An arginine lends its positive charge to a face otherwise rich in methionine, aliphatic and aromatic side chains. That face, built mostly of strands and ending in a glycine-rich tail, belongs to a DUF1330 domain-containing protein from a Gemmatimonadota bacterium, and the binder set against it is a nanobody.

Target: MAVYKMIRIRVHDRDRCATYTRAASAALARHGGELLYQNERDAATRILVVRFPDAASSWAHQGDPEVQQALSTARGSFTRDIVALEGGP

Starting nanobody: EVQLVESGGGLVQAGGSLRLFCAASGFTLSDYYVAWLRQAPGKRREWVALIWDDGITAYADSVKDRFTISRDNAKNTVSLQMNSLKPEDTAIYFCARFRYGGPTLWGQGTQVTVSS

In silico complex, binder last:
């Protein structure tokens, strides 16, 4: 059952945020995630839509040690809202 | 008793237009994010468009500049205007509503068939 995550990022420090987004993007492949949409990288508000094959893969990506390390290192460089779309007909 | 019901599907020639509607009953749709997804025969379901509760939108590359998602809060609906339709747009189209902390609710789908 695929899970879609809709992500909104408000960027405060572009370089440190980019370091985090690179780590999070690299981890997508490790957990079967696919990037479906992103707006322009220069925008102060970034919008992403990602797809995971199931909820477990989504949680594994969220808990990935490299993602968590990058999130800790980038503290203060952005804020984010993540909402999941789950299930289906 | 809450429902989402899609409508507006049908048969259309390539290059034509259709407008799909996603109507909510039993809850206020403007409190939710809404997405359109579609599934063609033999293919995985794919995301098409998204509208946030504050009106920000996002589109899959395959439909960008051809499809427009919009809200009509007075009618408790979200719509998908589909222009310049191609045979590869043929699919069952589903709407879904969701938000942080709540379950996803899906419609049953509406068929769109684009002939050449």
């Amino acid at each position: 059952m695929a899970v879609y995550k809709m992500i909104r990022i408000r960027v405060h420090d572009r370089d440190r945020c980019a370091t985090y987004t690179r780590a999070a993007s690299a981890a997508l492949a490790r957990h079967g995630g696919e990037l479906l949409y992103q707006n322009e990288r220069d925008a102060a508000t970034r919008i992403l839509v990602v797809r995971f094959p199931d909820a477990a893969s989504s949680w594994a990506h969220q808990g990935d040690p490299e993602v968590q390390q990058a999130l800790s290192t980038a503290r203060g460089s952005f804020t984010r809202d993540i909402v999941a779309l789950e299930g289906g007909p | 008793e809450v429902q989402l019901v899609e409508s507006g599907g049908g048969l259309v020639q390539a290059g034509g237009s259709l407008r799909l509607f996603c109507a909510a009953s039993g809850f206020t749709l403007s409190d939710y994010y809404v997405a359109w997804l579609r599934q063609a025969p033999g293919k995985r379901r794919e995301w098409v468009a998204l509208i946030w509760d504050d009106g920000i939108t996002a589109y899959a590359d395959s439909v960008k500049d051809r499809f427009t998602i919009s809200r009509d809060n007075a009618k408790n609906t979200v719509s998908l205007q589909m222009n310049s339709l191609k045979p590869e747009d043929t699919a069952i189209y589903f709407c879904a509503r969701f938000r942080y902390g709540g379950p996803t609710l899906w419609g049953q789908g509406t068929q769109v068939t684009v002939s050449s």

Structures and outcomes here are all computational predictions, with none measured. Numbering runs sequentially along each chain, following no antibody scheme. Each step modifies the incumbent, the best design so far, and is compared with it.

The first step substitutes F to L at position 98 in CDR3, where the ring rests on target M6, V83 and L85. Predicted affinity is unchanged. Leucine loses M6 but keeps the other contacts, suggesting that a ring is optional here.

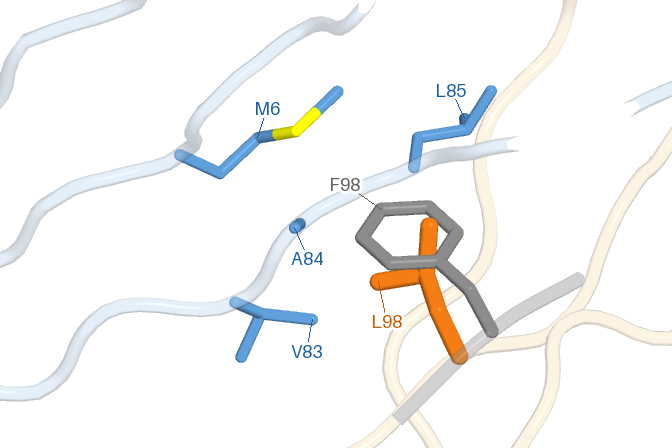
F to L at position 98 beside target M6, V83 and L85, with the old side chain gray, the new one orange and target residues blue. In every panel, a dashed line is a polar contact in that particular model; the description keeps to bonds found in a majority of the models.

Next comes Y to P at position 59 in CDR2, where tyrosine only grazes target Y37. Predicted affinity drops steeply. Proline grazes Y37 too, so contacts explain little. Its constrained backbone and missing amide hydrogen may disturb the nanobody's own strand.

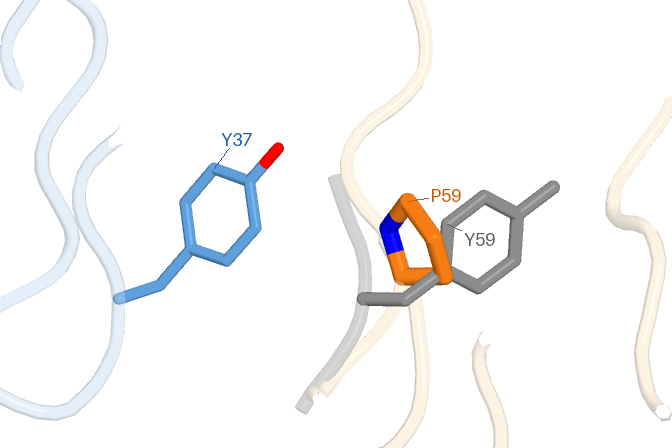
Y to P at position 59, with target Y37.

One step pairs W to F at position 52 in CDR2 with Y to S at position 100 in CDR3. The tryptophan lies against target M6, R8 and I47, while the tyrosine brushes I82 and V83. Once both are made, the modelled interaction is strengthened, and this becomes the incumbent. Phenylalanine retains R8 and I47, and serine skims D81 and V83. Less bulk may ease the fit, but neither substitution can be credited alone.

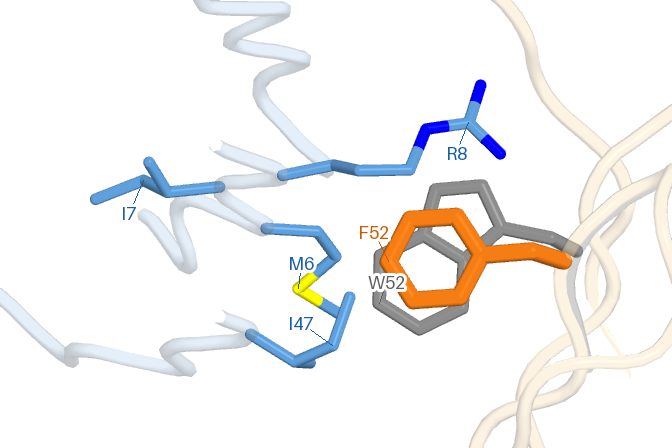
W to F at position 52, with target M6, R8 and I47.

T to I at position 104 alters a CDR3 residue resting on target L85. The variant is predicted to be the stronger binder and takes over as incumbent. Isoleucine keeps that contact, and binder R45 now lies against target G88 and P89. Exchanging a hydroxyl for hydrocarbon probably suits the neighbouring leucine.

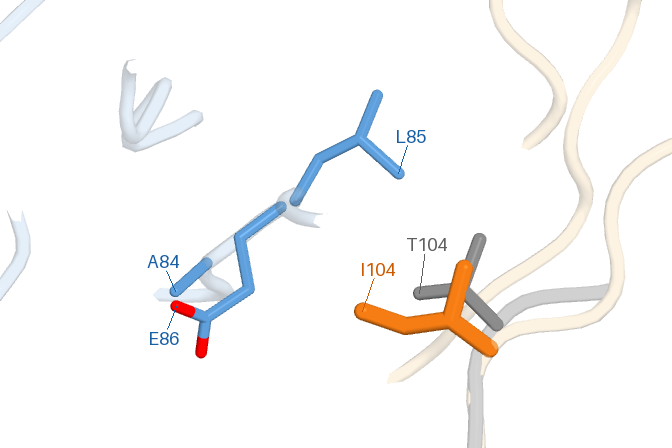
T to I at position 104, with target A84, L85 and E86.

D to E at position 53 lengthens a CDR2 acid that now forms a salt bridge with target R8. Grafting it onto the incumbent leaves the predicted grip unchanged. The bridge survives, so either length seems to serve.

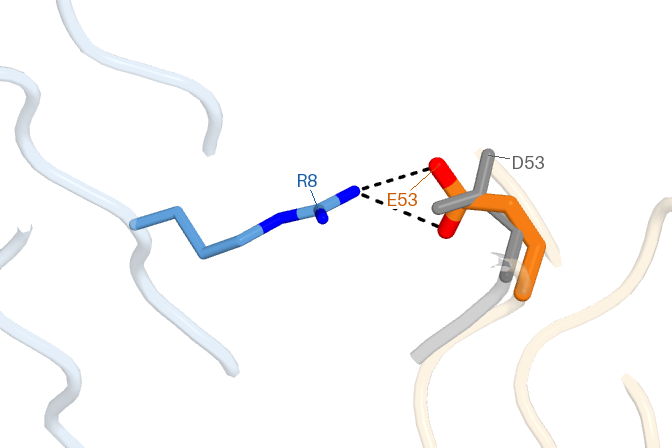
D to E at position 53, with target R8.

D to E at position 54 lengthens the adjacent acid, also paired with target R8. Predicted affinity is reduced. Glutamate bridges both R8 and R10, but binder R45 loses its packing on target G88 and its hydrogen bond to the P89 backbone. Similar losses prove harmless in other variants, so the cause is uncertain.

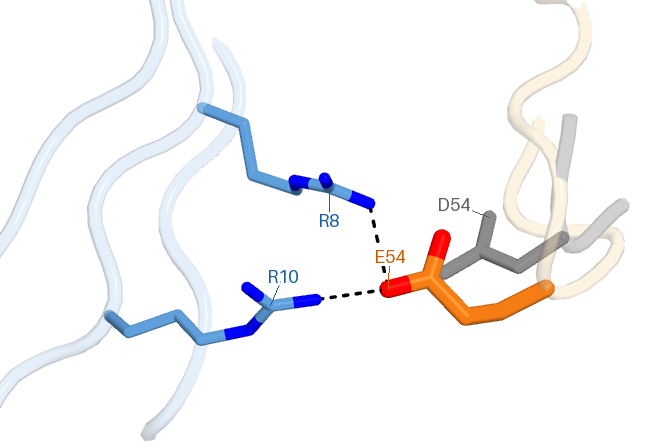
D to E at position 54, with target R8 and R10.

I to V at position 56 trims a CDR2 side chain lying on target I47. Computed affinity stays flat. Valine still reaches I47, apparently making the extra carbon dispensable.

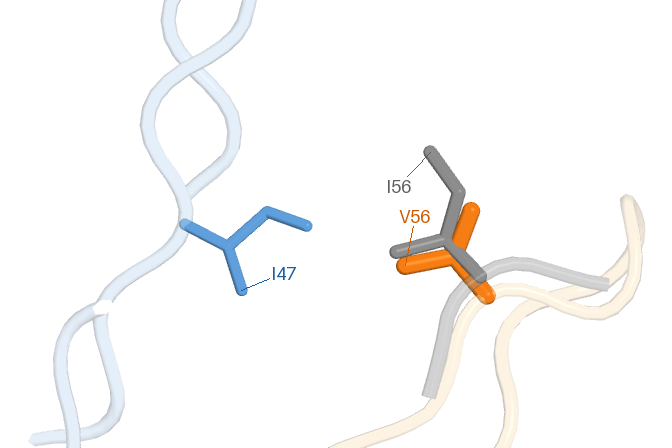
I to V at position 56, with target I47.

Y to N at position 33 in CDR1 removes a ring that covers target V83 and hydrogen-bonds to R8 and D81. With it made, the modelled interaction is preserved. Asparagine only just reaches R8, but new packing elsewhere, including binder W47 on target M6, may compensate.

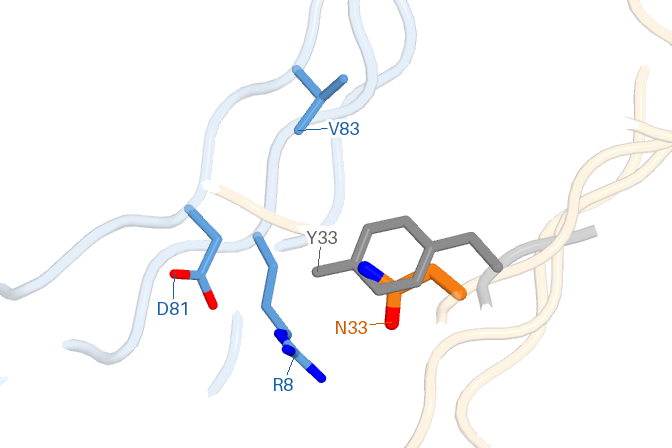
Y to N at position 33, with target R8, D81 and V83.

F to S at position 52 takes away the ring lying on target R8 and I47. The variant is predicted to be neither stronger nor weaker. Serine makes only glancing contact with M6 and R8, while binder Y33 settles on target M6. An aromatic residue seems unnecessary at 52.

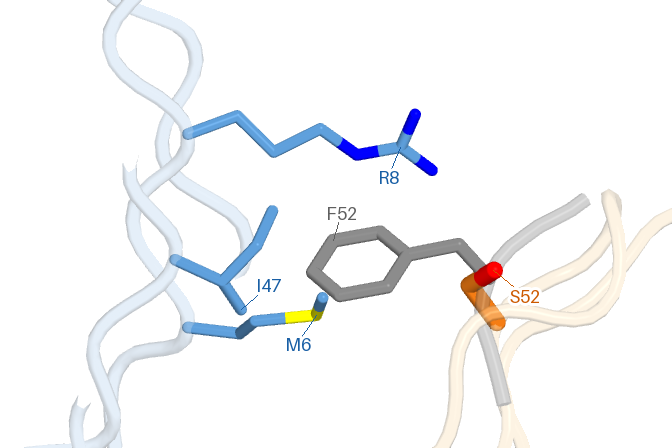
F to S at position 52, with target M6, R8 and I47.

S to D at position 100 changes a residue at the fringe of target D81 and V83. Grafting it in loosens the predicted grip. The new carboxylate sits close to that of D81, and repulsion is the likely cost.

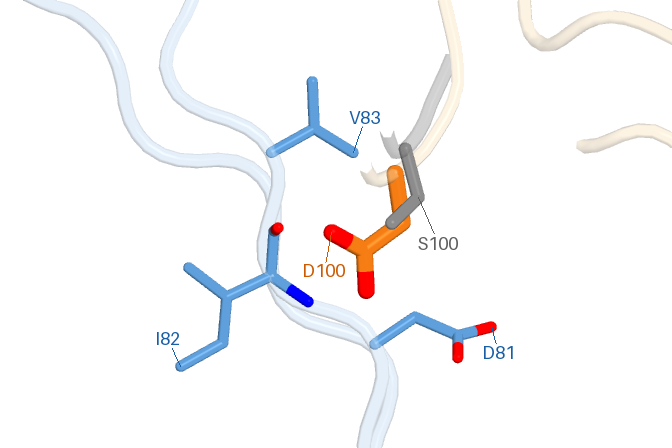
S to D at position 100, with target D81, I82 and V83.

I to Y at position 56 comes with A to P at position 58, replacing CDR2 residues that lean on target I47 and Y37, respectively. Predicted affinity is unchanged. Tyrosine hydrogen-bonds to target Y37 and N39 and lies against Y37, R41 and I47, while proline stays on Y37. The richer contacts bring the pair no evident advantage.

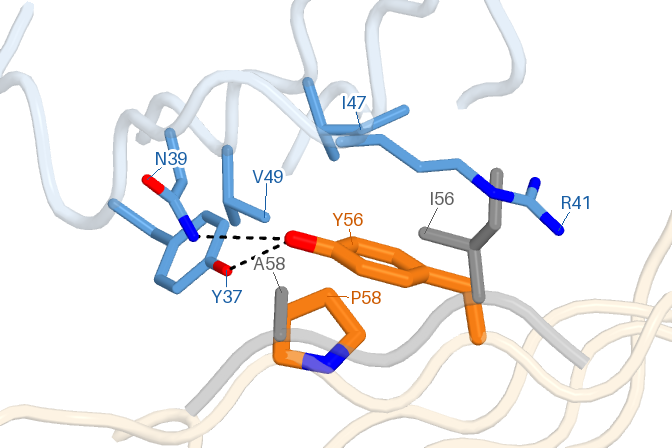
I to Y at position 56 and A to P at position 58, with target Y37, N39, R41 and I47.

F to M at position 98 offers a flexible chain in place of the ring on target M6, V83 and L85. Computed affinity holds level. Like leucine, methionine keeps V83 and L85 and gives up M6, a contact this position can apparently spare.

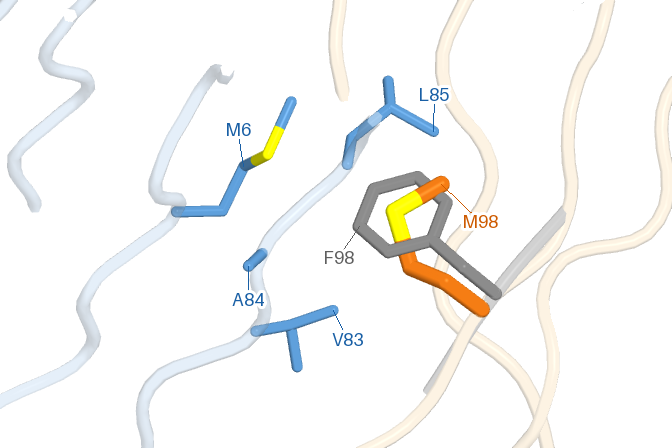
F to M at position 98, with target M6, V83 and L85.

Another step combines I to M at position 56, over target I47, with F to I at position 98, over M6, V83 and L85. Once both are in place, the modelled interaction is preserved. Methionine adds target T45 and isoleucine keeps the ring's partners, consistent with both positions accepting varied nonpolar shapes.

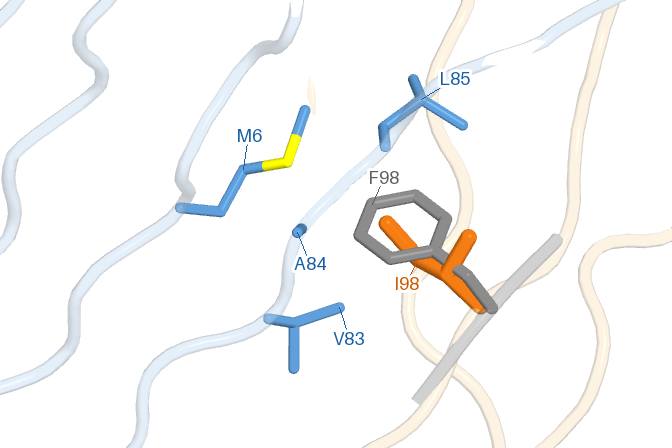
F to I at position 98, with target M6, V83 and L85.

L to V at position 50 shortens a CDR2 residue resting on target M6. The variant is the stronger binder in prediction and becomes the incumbent. Valine keeps M6, which binder Y33 now also reaches, though Y33 loses its hydrogen bond to target D81. Binder F98 gains target A84, and binder R44 forms a salt bridge with target E34. The smaller side chain may let the surfaces settle closer.

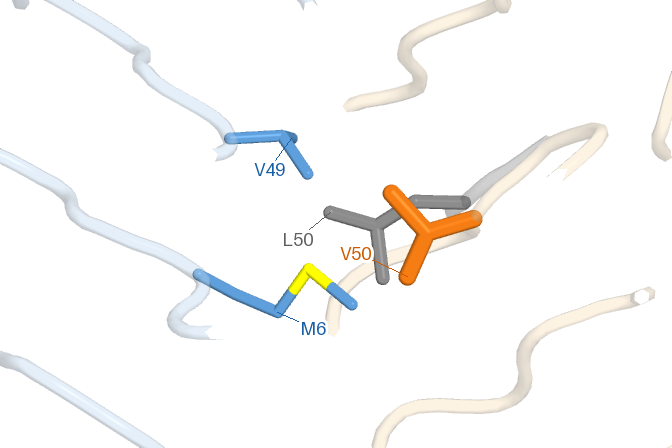
L to V at position 50, with target M6 and V49.

A to N at position 58 replaces the methyl group that meets target Y37. Grafting it in greatly loosens the predicted grip. No reliable bound arrangement emerges, so new contacts cannot be read. A polar amide may fit poorly in a spot that accommodates alanine and, in a paired substitution, proline.

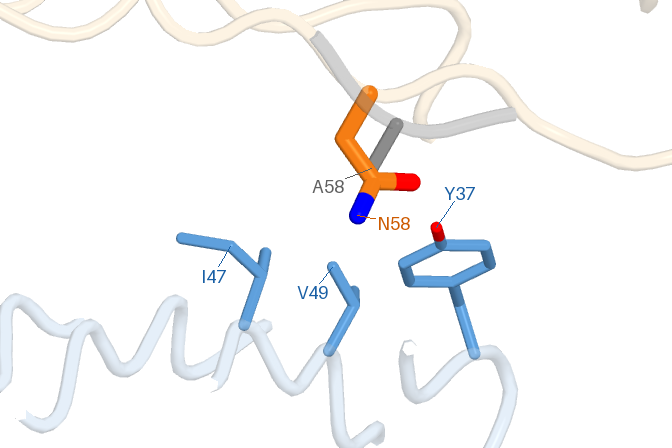
A to N at position 58, with target Y37, I47 and V49.

I to K at position 56, over target I47, accompanies S to T at position 100, at the edge of target V83. Predicted affinity is reduced. Lysine lies on target T45 and I47, threonine skims D81, I82 and V83, and binder R44 loses its bridge to target E34. Positive charge near the target's arginines could be unfavorable, but either substitution may be responsible.

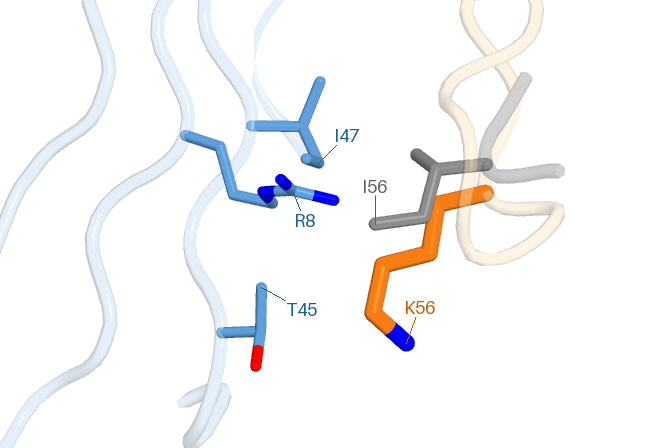
I to K at position 56, with target R8, T45 and I47.

A to G at position 58 is joined by Y to W at position 59, where alanine presses on target Y37 and tyrosine grazes it. Computed affinity stays flat. Glycine scarcely meets target Y37 and I47, while tryptophan now rests on Y37, perhaps making up for the lost methyl.

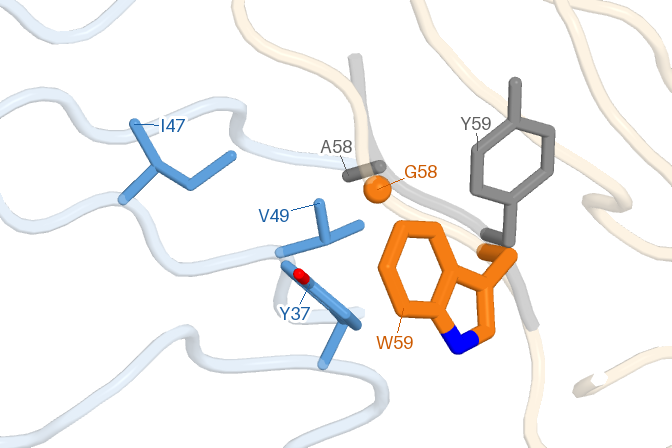
A to G at position 58 and Y to W at position 59, with target Y37, I47 and V49.

F to R at position 98 puts a charge where the ring covers target M6, V83, A84 and L85. With it made, the modelled interaction is preserved. Arginine keeps V83, hydrogen-bonds to the A84 backbone and forms a salt bridge with E86, plausibly trading nonpolar contact for polar.

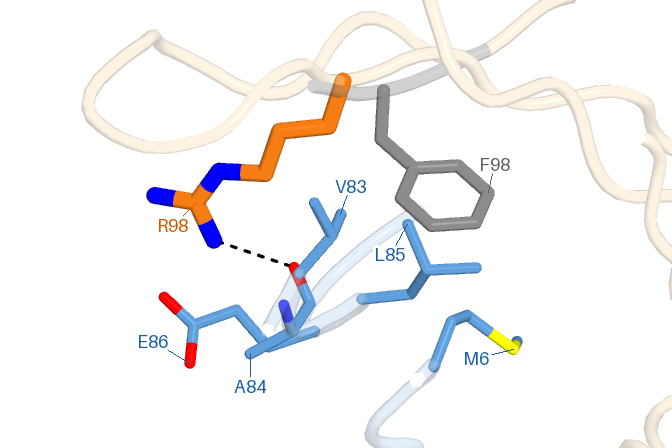
F to R at position 98, with target M6, V83, A84, L85 and E86.

The best design overall carries L to V at position 50, W to F at position 52, Y to S at position 100 and T to I at position 104. It is predicted to bind far better than the starting nanobody, with a confidently modelled interface.

Final nanobody: EVQLVESGGGLVQAGGSLRLFCAASGFTLSDYYVAWLRQAPGKRREWVAVIFDDGITAYADSVKDRFTISRDNAKNTVSLQMNSLKPEDTAIYFCARFRSGGPILWGQGTQVTVSS

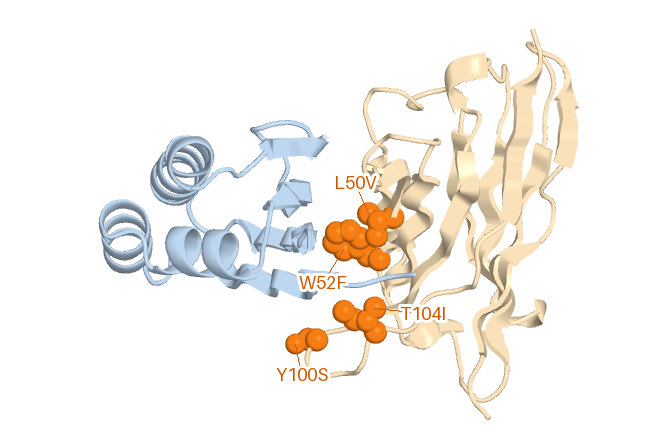
The whole final complex, with the target pale blue, the binder pale orange and side chains that differ from the start as orange spheres.

The predictions favor a binder that covers this target's strands with nonpolar side chains and meets its R8 with acids. Much of the interface comes from framework residues that these steps leave untested. Binder W47 lies on target Y4, L36, Y37 and V49, binder W106 spans target L85 to P89, and binder R45 hydrogen-bonds to target Y4 and the tail's backbone.

Among the binder positions varied, the predictions favor compact valine at 50 against target M6, isoleucine at 104 against target L85, and the pairing of phenylalanine at 52 with serine at 100. Either acid serves at 53, while 54 does better with aspartate. Positions 33, 52 and 98 tolerate losing their rings, and 56 accepts several uncharged side chains. The predictions argue against asparagine at 58, proline at 59, an acid at 100 beside target D81, and lysine at 56 combined with threonine at 100.